# Nanobody substitutions against bacterial single-stranded DNA-binding protein

The nanobody covers a surface of β-strands and adjoining loops on bacterial single-stranded DNA-binding protein. This surface includes a hairpin with small residues at its turn, a hydrophobic patch around a phenylalanine, and a strand where arginines sit beside a tryptophan. All structures and outcomes here come from computation, not experiment.

Target sequence: MAFGLNRCELIGRLGADVTVNHLASGGRVANLSVATDESYLRNGERVDRTEWHRLVTFQDGLIDMLEKNARKGRLVYVEGKLQTRRWKKDGEDSDRFSTEILIVPGCRVQFLERPNGNGGGHAAPPAQEAAAPQGGAPESMQDFDDDIPF

Starting nanobody (VHH) sequence: QVQLVESGGGLVQPGGSLRLSCAASGFFFENYIMNWVRQPPGKGLEWVSGILDPDLYITYADSVEGRFTIIRDNDKKMVYLQMTSLKTEDTAVYYCAKDNYGIFDYSSYTDSLTSEGQGTQVTVSS

Computed backbone of the complex, before any changes:
Amino acid sequence: MAFGLNRCELIGRLGADVTVNHLASGGRVANLSVATDESYLRNGERVDRTEWHRLVTFQDGLIDMLEKNARKGRLVYVEGKLQTRRWKKDGEDSDRFSTEILIVPGCRVQFLERPNGNGGGHAAPPAQEAAAPQGGAPESMQDFDDDIPF
Amino acid sequence: QVQLVESGGGLVQPGGSLRLSCAASGFFFENYIMNWVRQPPGKGLEWVSGILDPDLYITYADSVEGRFTIIRDNDKKMVYLQMTSLKTEDTAVYYCAKDNYGIFDYSSYTDSLTSEGQGTQVTVSS
């Protein structure tokens, strides 16, 4: 019997439009990549730091909303729970671990700006997009896990 | 190599119950949606139920909802299908199948399932 609190919330910007895939059941799964700006000052100078988070949901109603609203650069509030899974890359002997944020029933997802409202021509902060190209935007937790020792 | 071994089928009367089992090996079981599919006589495959986590993803075909329960045991790497109130139309070979959606492989996702087992026959007849 599980007992404990597993709760995660964040505010960040989407690194890409939502990805939606269809399952054999006829249901769907949606994946989001969210960046949080964790830049700070050191000796009076800004040090840029971006953390990337992978989110997943199976909820049809939420997926409908995400298909309509979840565009690269949009500012979003998300609740979910952390899930760390073990996996192994082909050809390697050691296990790797990756963490996702699971948006389960009862969790909120809320876009915090009107569509195009933050700049009638401005996209999400360019730093989030620039950061994504250097490492390549992760398409799966496998890409994240390669860069995170455990 | 993925291995899926189904068991628990048999002959039952309408209204009866059976519990199917699927033993899995050769992959990180807990990372994948596991499914039951069935093939009625003379027909193609029909999806029955799927599970990843009970609070994240558990679903049933309309025709079996309320009568069948899918259960997952990650420690034992087992999937079960508890069937009750069985009907003659439930007669089929039942297969356990691994969904191509894994937490780490969705970028190459297709809508196909992987089934490696021989299946287990369920026959519902008076």

Numbering is sequential along each chain and follows no antibody scheme. Each trial modifies the incumbent, meaning the best design so far, and is compared with it. Target residues are marked as such, and all others belong to the binder, whose three binding loops are CDR1, CDR2 and CDR3.

## Trial 1: Asp55→Glu and Ile103→Leu

With Asp55→Glu and Ile103→Leu, the binder is predicted to hold the target about as tightly as the starting design. Either acid at position 55 in CDR2 only grazes target Lys81. In CDR3, leucine keeps isoleucine's contact with target Arg85 and exchanges target Met141 for target Glu100. The pose shifts and Tyr106 loses its hydrogen bond to target Arg54, at no evident net cost. The starting design remains the incumbent.

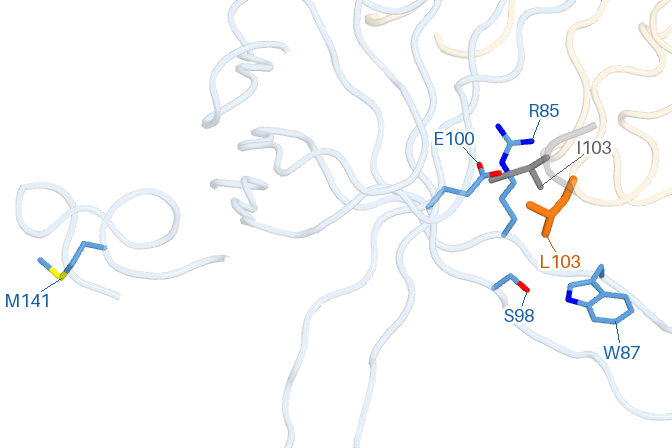
Ile103→Leu beside target Arg85, Glu100 and Met141, with the old side chain in gray, the new one in orange and target residues in blue. Each close-up shows one of several predicted models, with close polar atoms joined by dashes; some don't hold up in repeat predictions, and the text doesn't count them.

## Trial 2: Gly102→Glu and Tyr106→Thr

Given Gly102→Glu and Tyr106→Thr, the variant is expected to surpass the incumbent in binding. Both lie in CDR3, where position 102 has no lasting target contact before or after. Tyr106 hydrogen-bonds to target Arg54 and the backbone of target Glu139, whereas the shorter threonine just brushes target Asn21 and Asn31.

The pose shifts, and Tyr101 leaves target Phe58 and gains a hydrogen bond to target Asn31. The loop may sit more favorably as a whole, but neither substitution can be credited alone. Both are carried forward.

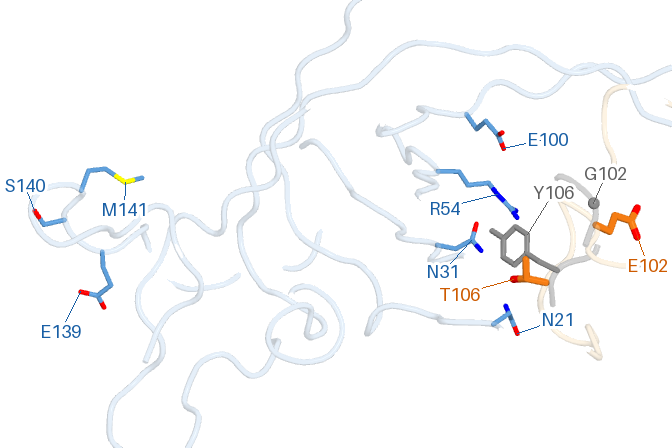
Gly102→Glu and Tyr106→Thr with target Asn21, Asn31, Arg54 and Glu139.

## Trial 3: Leu56→Ile and Phe104→Leu

Assessed for binding, the variant with Leu56→Ile and Phe104→Leu is computed to be about as strong as the incumbent. Either isomer at position 56 in CDR2 rests against target Phe58 and Leu102. In CDR3, Leu104 retains phenylalanine's contacts with target Arg85 and Trp87, loses target Ser98, and hydrogen-bonds through its backbone to target Arg54. An aromatic ring seems dispensable here. Neither substitution is kept.

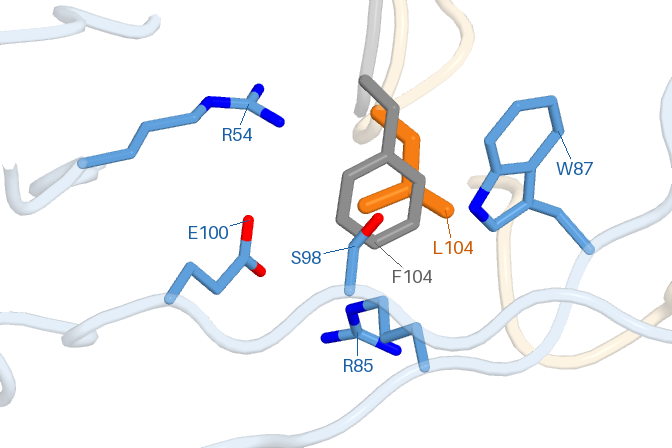
Phe104→Leu among target Arg54, Arg85, Trp87 and Ser98.

## Trial 4: Leu52→Ile and Leu56→Val

Benchmarked against the incumbent, the variant with Leu52→Ile and Leu56→Val ranks about equally for predicted binding. Both CDR2 positions still meet target Phe58, although the shorter valine no longer reaches target Leu102 and Asp53 loses its salt bridge to target Arg85. The hydrophobic patch appears to accept several aliphatic shapes. The incumbent stays.

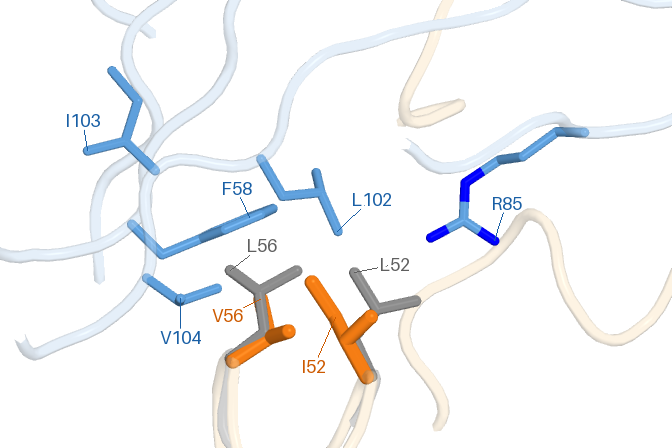
Leu52→Ile and Leu56→Val near target Phe58, Leu102 and Val104.

## Trial 5: Phe28→Asp and Asp111→Leu

Modelled engagement of the target by the variant with Phe28→Asp and Asp111→Leu falls sharply. In the incumbent, Phe28 in CDR1 lies against target Arg86, Trp87, Lys88 and Asp95, while Asp111 in CDR3 meets target Leu23. The variant cannot be placed reliably, so its contacts are unknown. Replacing a broad ring with a small acid plausibly removes useful packing, though the pair does not isolate that effect. Both are dropped.

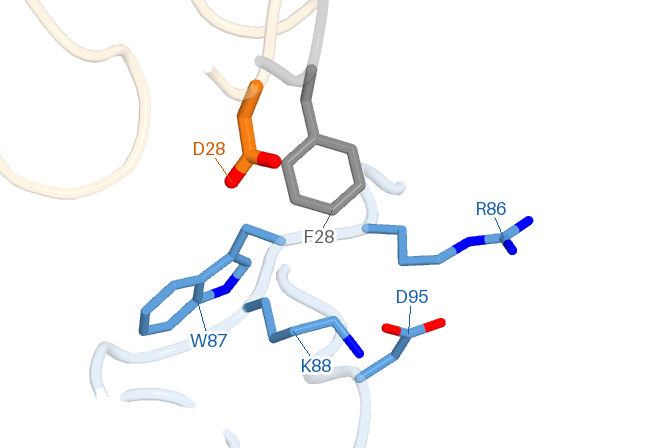
Phe28→Asp with target Arg86, Trp87, Lys88 and Asp95.

## Trial 6: Asn31→Tyr

With Asn31→Tyr, the binder is predicted to bind less tightly than the incumbent. Asn31 in CDR1 sits against target Arg85 and hydrogen-bonds to the backbone of target Arg86. No dependable pose emerges for the variant, but tyrosine is probably too bulky to reproduce a short amide's approach to the strand. Asparagine stays.

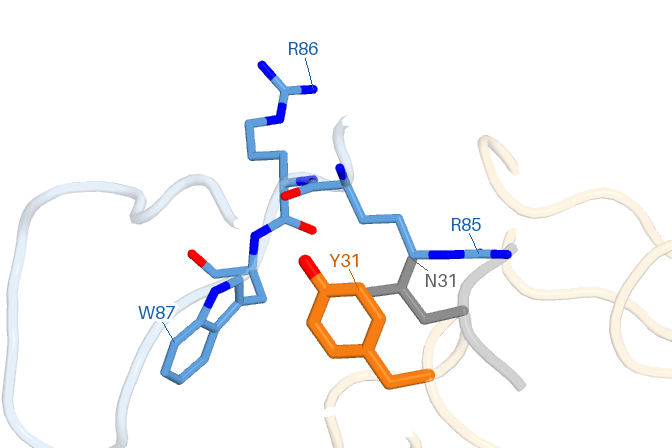
Asn31→Tyr beside target Arg85, Arg86 and Trp87.

## Trial 7: Leu52→Tyr and Tyr57→Thr

Given Leu52→Tyr and Tyr57→Thr, the variant is expected to fall short of the incumbent in binding. Both original CDR2 residues contact target Phe58, and Tyr57 also reaches target Leu23 and hydrogen-bonds to target Ser25. The new arrangement is uncertain. Threonine may be too short to link the patch to the hairpin, or tyrosine may fit poorly at position 52. Neither is retained.

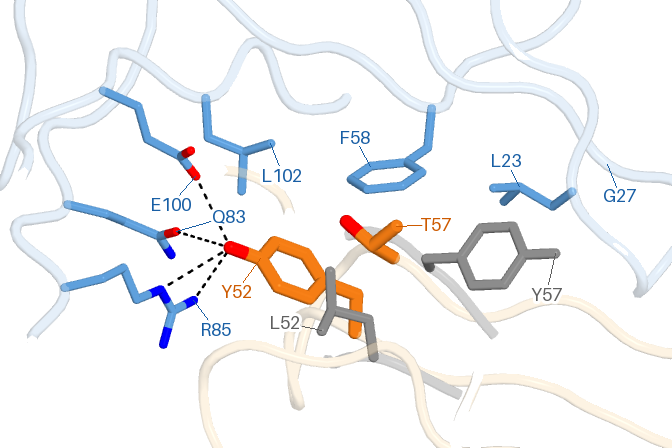
Leu52→Tyr and Tyr57→Thr with target Leu23, Gly27, Phe58 and Arg85.

## Trial 8: Asp99→Met

When the Asp99→Met variant is assessed, its computed binding is weaker than the incumbent's. Asp99, near the start of CDR3, only skims target Leu23 and Ala24, and the variant has no reliable pose. The contacts do not explain the loss, although the aspartate might help shape the loop. It stays.

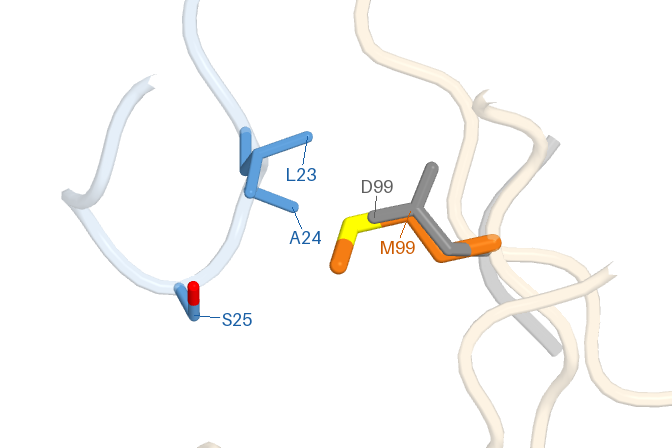
Asp99→Met near target Leu23, Ala24 and Ser25.

## Trial 9: Leu52→Phe

Set against the incumbent, the Leu52→Phe variant ranks about level for predicted binding. The ring meets target Phe58 just as leucine does. Elsewhere, gains such as Leu56 reaching target Val104 may offset losses such as Phe104 leaving target Trp87. There seems to be room for a larger hydrophobic residue but no advantage in it, and leucine stays.

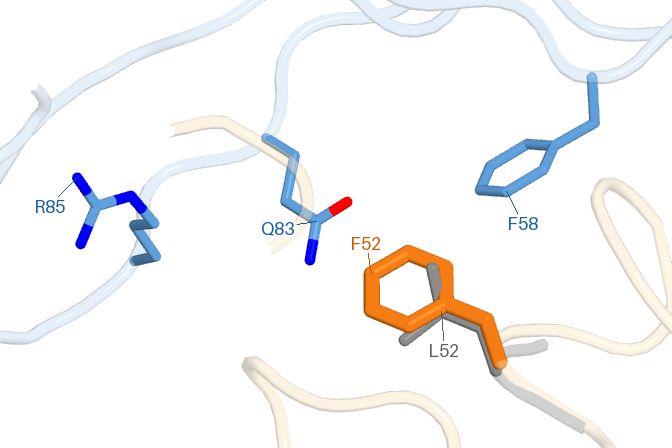
Leu52→Phe with target Phe58, Gln83 and Arg85.

## Trial 10: Ser112→Thr

Predicted engagement of the target by the Ser112→Thr variant is essentially unchanged. Either small hydroxyl residue at this CDR3 position makes only glancing contact with target Ala24, so the added methyl group apparently has little to act on. The incumbent stands.

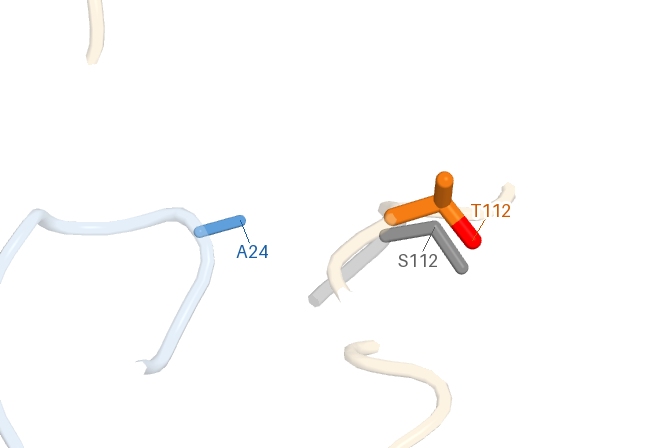
Ser112→Thr beside target Ala24.

## Trial 11: Leu52→Tyr and Asp99→Lys

With Leu52→Tyr and Asp99→Lys, the binder is predicted to bind far less tightly than the incumbent. Leu52 normally rests on target Phe58 and Asp99 lies at the edge of target Leu23 and Ala24, but their replacements cannot be located with confidence. The loss fits the idea that Asp99 supports the loop, which a charge reversal could disturb. Tyrosine may contribute too, and both are discarded.

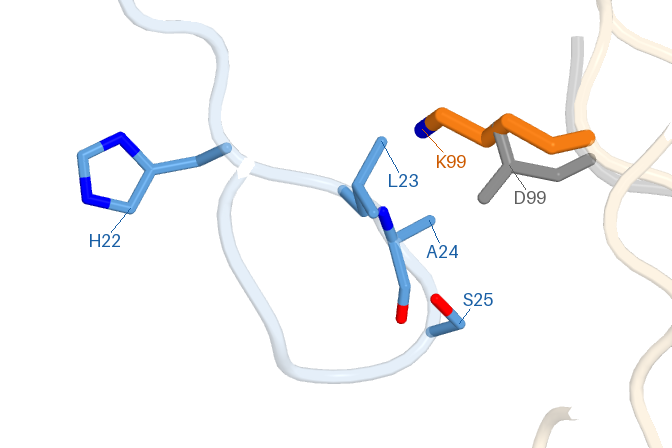
Asp99→Lys near target His22, Leu23, Ala24 and Ser25, with the variant laid onto the incumbent's pose.

## Trial 12: Asp111→Tyr

Given Asp111→Tyr, the variant is expected to roughly equal the incumbent in binding. Aspartate contacts target Leu23, while the larger ring spreads across target His22, Leu23 and Ala24. Meanwhile, salt bridges from Asp53 to target Arg85 and from Asp55 to target Lys81 disappear, perhaps cancelling the added packing. Tyrosine is not adopted.

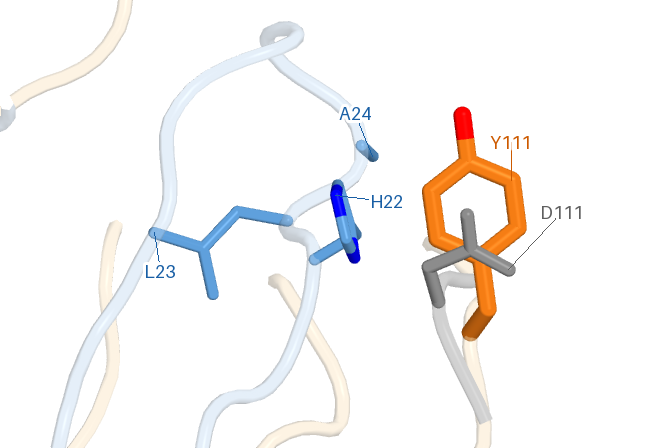
Asp111→Tyr with target His22, Leu23 and Ala24.

## Trial 13: Phe28→Glu and Leu52→Val

Assessed for binding, the variant with Phe28→Glu and Leu52→Val is computed to be far weaker than the incumbent. No trustworthy pose shows what becomes of Phe28's packing around target Trp87 or Leu52's against target Phe58. Because position 52 tolerates isoleucine and phenylalanine, suspicion falls on the loss of the ring at position 28, although valine is not tested alone. Neither is kept.

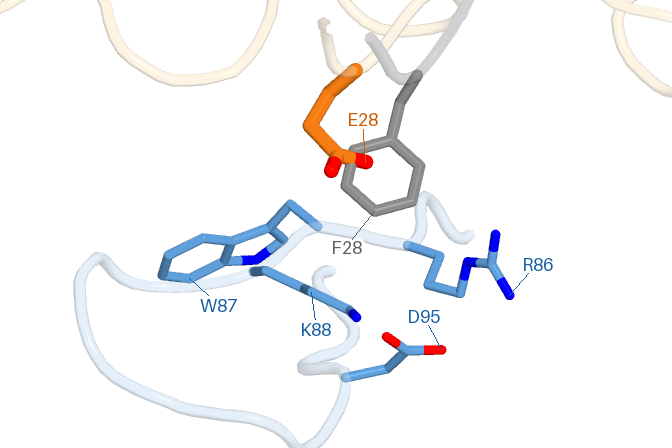
Phe28→Glu with target Arg86, Trp87, Lys88 and Asp95.

## Trial 14: Phe104→Gln

Benchmarked against the incumbent, the Phe104→Gln variant ranks far higher for predicted binding. Glutamine keeps the contacts with target Arg85 and Trp87 and gives up target Ser98. Nearby, Asp105 now meets target Trp87 and Thr106 meets target Arg54, while Tyr57 reaches target Gly27. Some contacts lapse, including the salt bridge from Asp53 to target Arg85.

Leucine at position 104 brings no gain in its paired trial, which suggests that removing the ring is not enough. A flexible, polar amide may better suit this arginine-rich surface and let neighboring residues settle. Gln104 is carried forward.

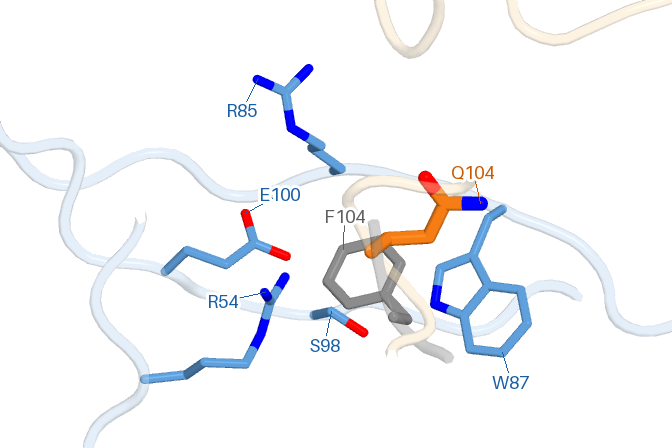
Phe104→Gln among target Arg54, Arg85, Trp87 and Ser98.

## Trial 15: Tyr109→Gln and Asp111→Ser

Modelled engagement of the target by the variant with Tyr109→Gln and Asp111→Ser strengthens. Tyr109 in CDR3 lies against target Asn21 and His22 and hydrogen-bonds to the latter's backbone, whereas Gln109 uses its own backbone to bond to target Asn21. Asp111 only grazes the hairpin in this incumbent, but serine nestles against target Leu23 and Ala24 and hydrogen-bonds to that alanine's backbone.

Thr59 also gains a hydrogen bond to the backbone of target Ser25, and Tyr101 to target Asn21, although Gln104 leaves target Arg85 and Leu56 leaves target Phe58. Smaller, neutral side chains may allow a closer fit to the hairpin. Their separate effects are unknown, and both are carried forward.

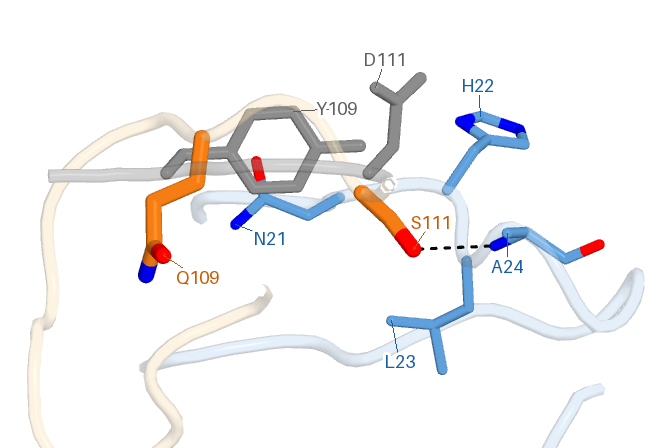
Tyr109→Gln and Asp111→Ser along target Asn21, His22, Leu23 and Ala24.

## Trial 16: Asn31→Glu and Tyr57→Pro

With Asn31→Glu and Tyr57→Pro, the binder is predicted to bind much less tightly than the incumbent. Glutamate preserves asparagine's contacts and adds a salt bridge to target Arg85. Proline meets only target Pro105, giving up tyrosine's packing against target Leu23, Ser25, Gly27 and Phe58 and its hydrogen bonds to the hairpin turn. The hairpin hydrogen bonds of Thr59 and Tyr101 also vanish. These contacts make proline the likelier cause, without proving it. Both are dropped.

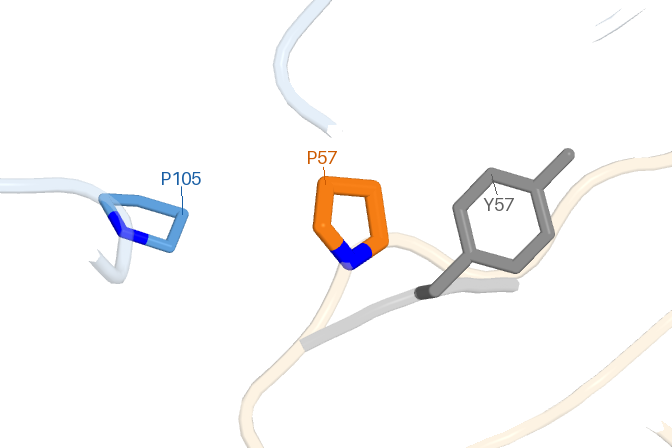
Tyr57→Pro near target Pro105, with the old binder laid onto the new pose.

## Trial 17: Phe28→Thr and Gln109→Gly

Given Phe28→Thr and Gln109→Gly, the variant is expected to fall far short of the incumbent in binding. Phe28 covers target Arg86, Trp87 and Lys88, whereas threonine scarcely reaches the arginine. Gly109 replaces the bond to target Asn21 with backbone pairing to target Val20 and His22.

Salt bridges form from Glu30 to target Arg86 and from Asp53 to target Arg85, but Lys77 approaches the like charge of target Arg86 and Tyr57 loses target Gly27. Lost aromatic packing is again a plausible cause, and glycine may also loosen CDR3. The incumbent stays.

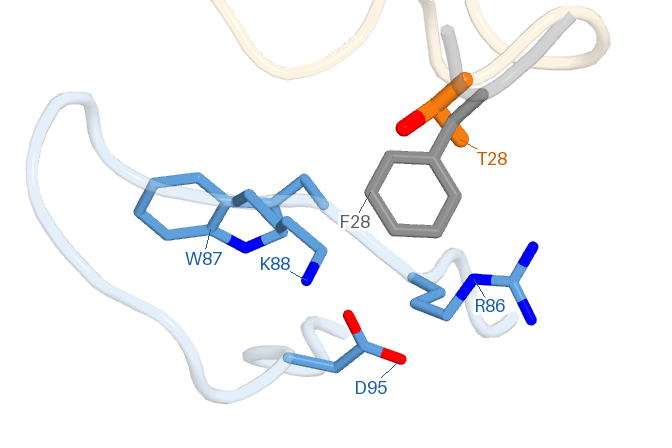
Phe28→Thr with target Arg86, Trp87, Lys88 and Asp95.

## Gly102→Glu, Phe104→Gln, Tyr106→Thr, Tyr109→Gln and Asp111→Ser together

The best design of the series is the variant from trial 15, whose five substitutions all lie in CDR3. It ranks far above the start for predicted binding, and its interface is modelled with confidence.

Final sequence: QVQLVESGGGLVQPGGSLRLSCAASGFFFENYIMNWVRQPPGKGLEWVSGILDPDLYITYADSVEGRFTIIRDNDKKMVYLQMTSLKTEDTAVYYCAKDNYEIQDTSSQTSSLTSEGQGTQVTVSS

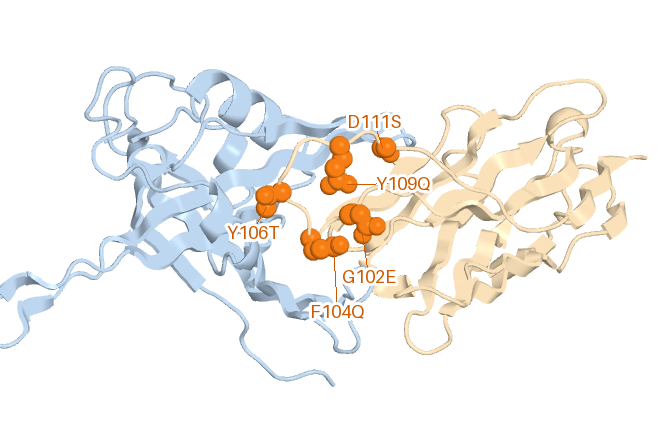
The whole complex, with the target in pale blue, the binder in pale orange and side chains that differ from the start as orange spheres.

## What this target wants from a binder

Along the target strand bearing Arg85 and Trp87, the predictions favor a broad ring at binder position 28, a compact asparagine at 31, and glutamine over phenylalanine at 104, the only gain traced to a single substitution. Around target Phe58, they accept several hydrophobic shapes at 52 and 56 and favor keeping Tyr57, which links this patch to the hairpin. At the hairpin, they favor neutral hydrogen-bonding residues: Thr59, Tyr101, and the pair Gln109 and Ser111. Glu102 and Thr106 are likewise supported only as a pair.

The predictions argue against tyrosine at 31 and against replacing Asp99, despite its faint contact. Every variant lacking Phe28 or Tyr57, or carrying Tyr52, also ranks lower, though always with a second substitution present. Avoid trading the aromatic contacts at 28 and 57 for charge pairing with the target's arginines, since added salt bridges do not rescue predicted binding in variants that lose either ring.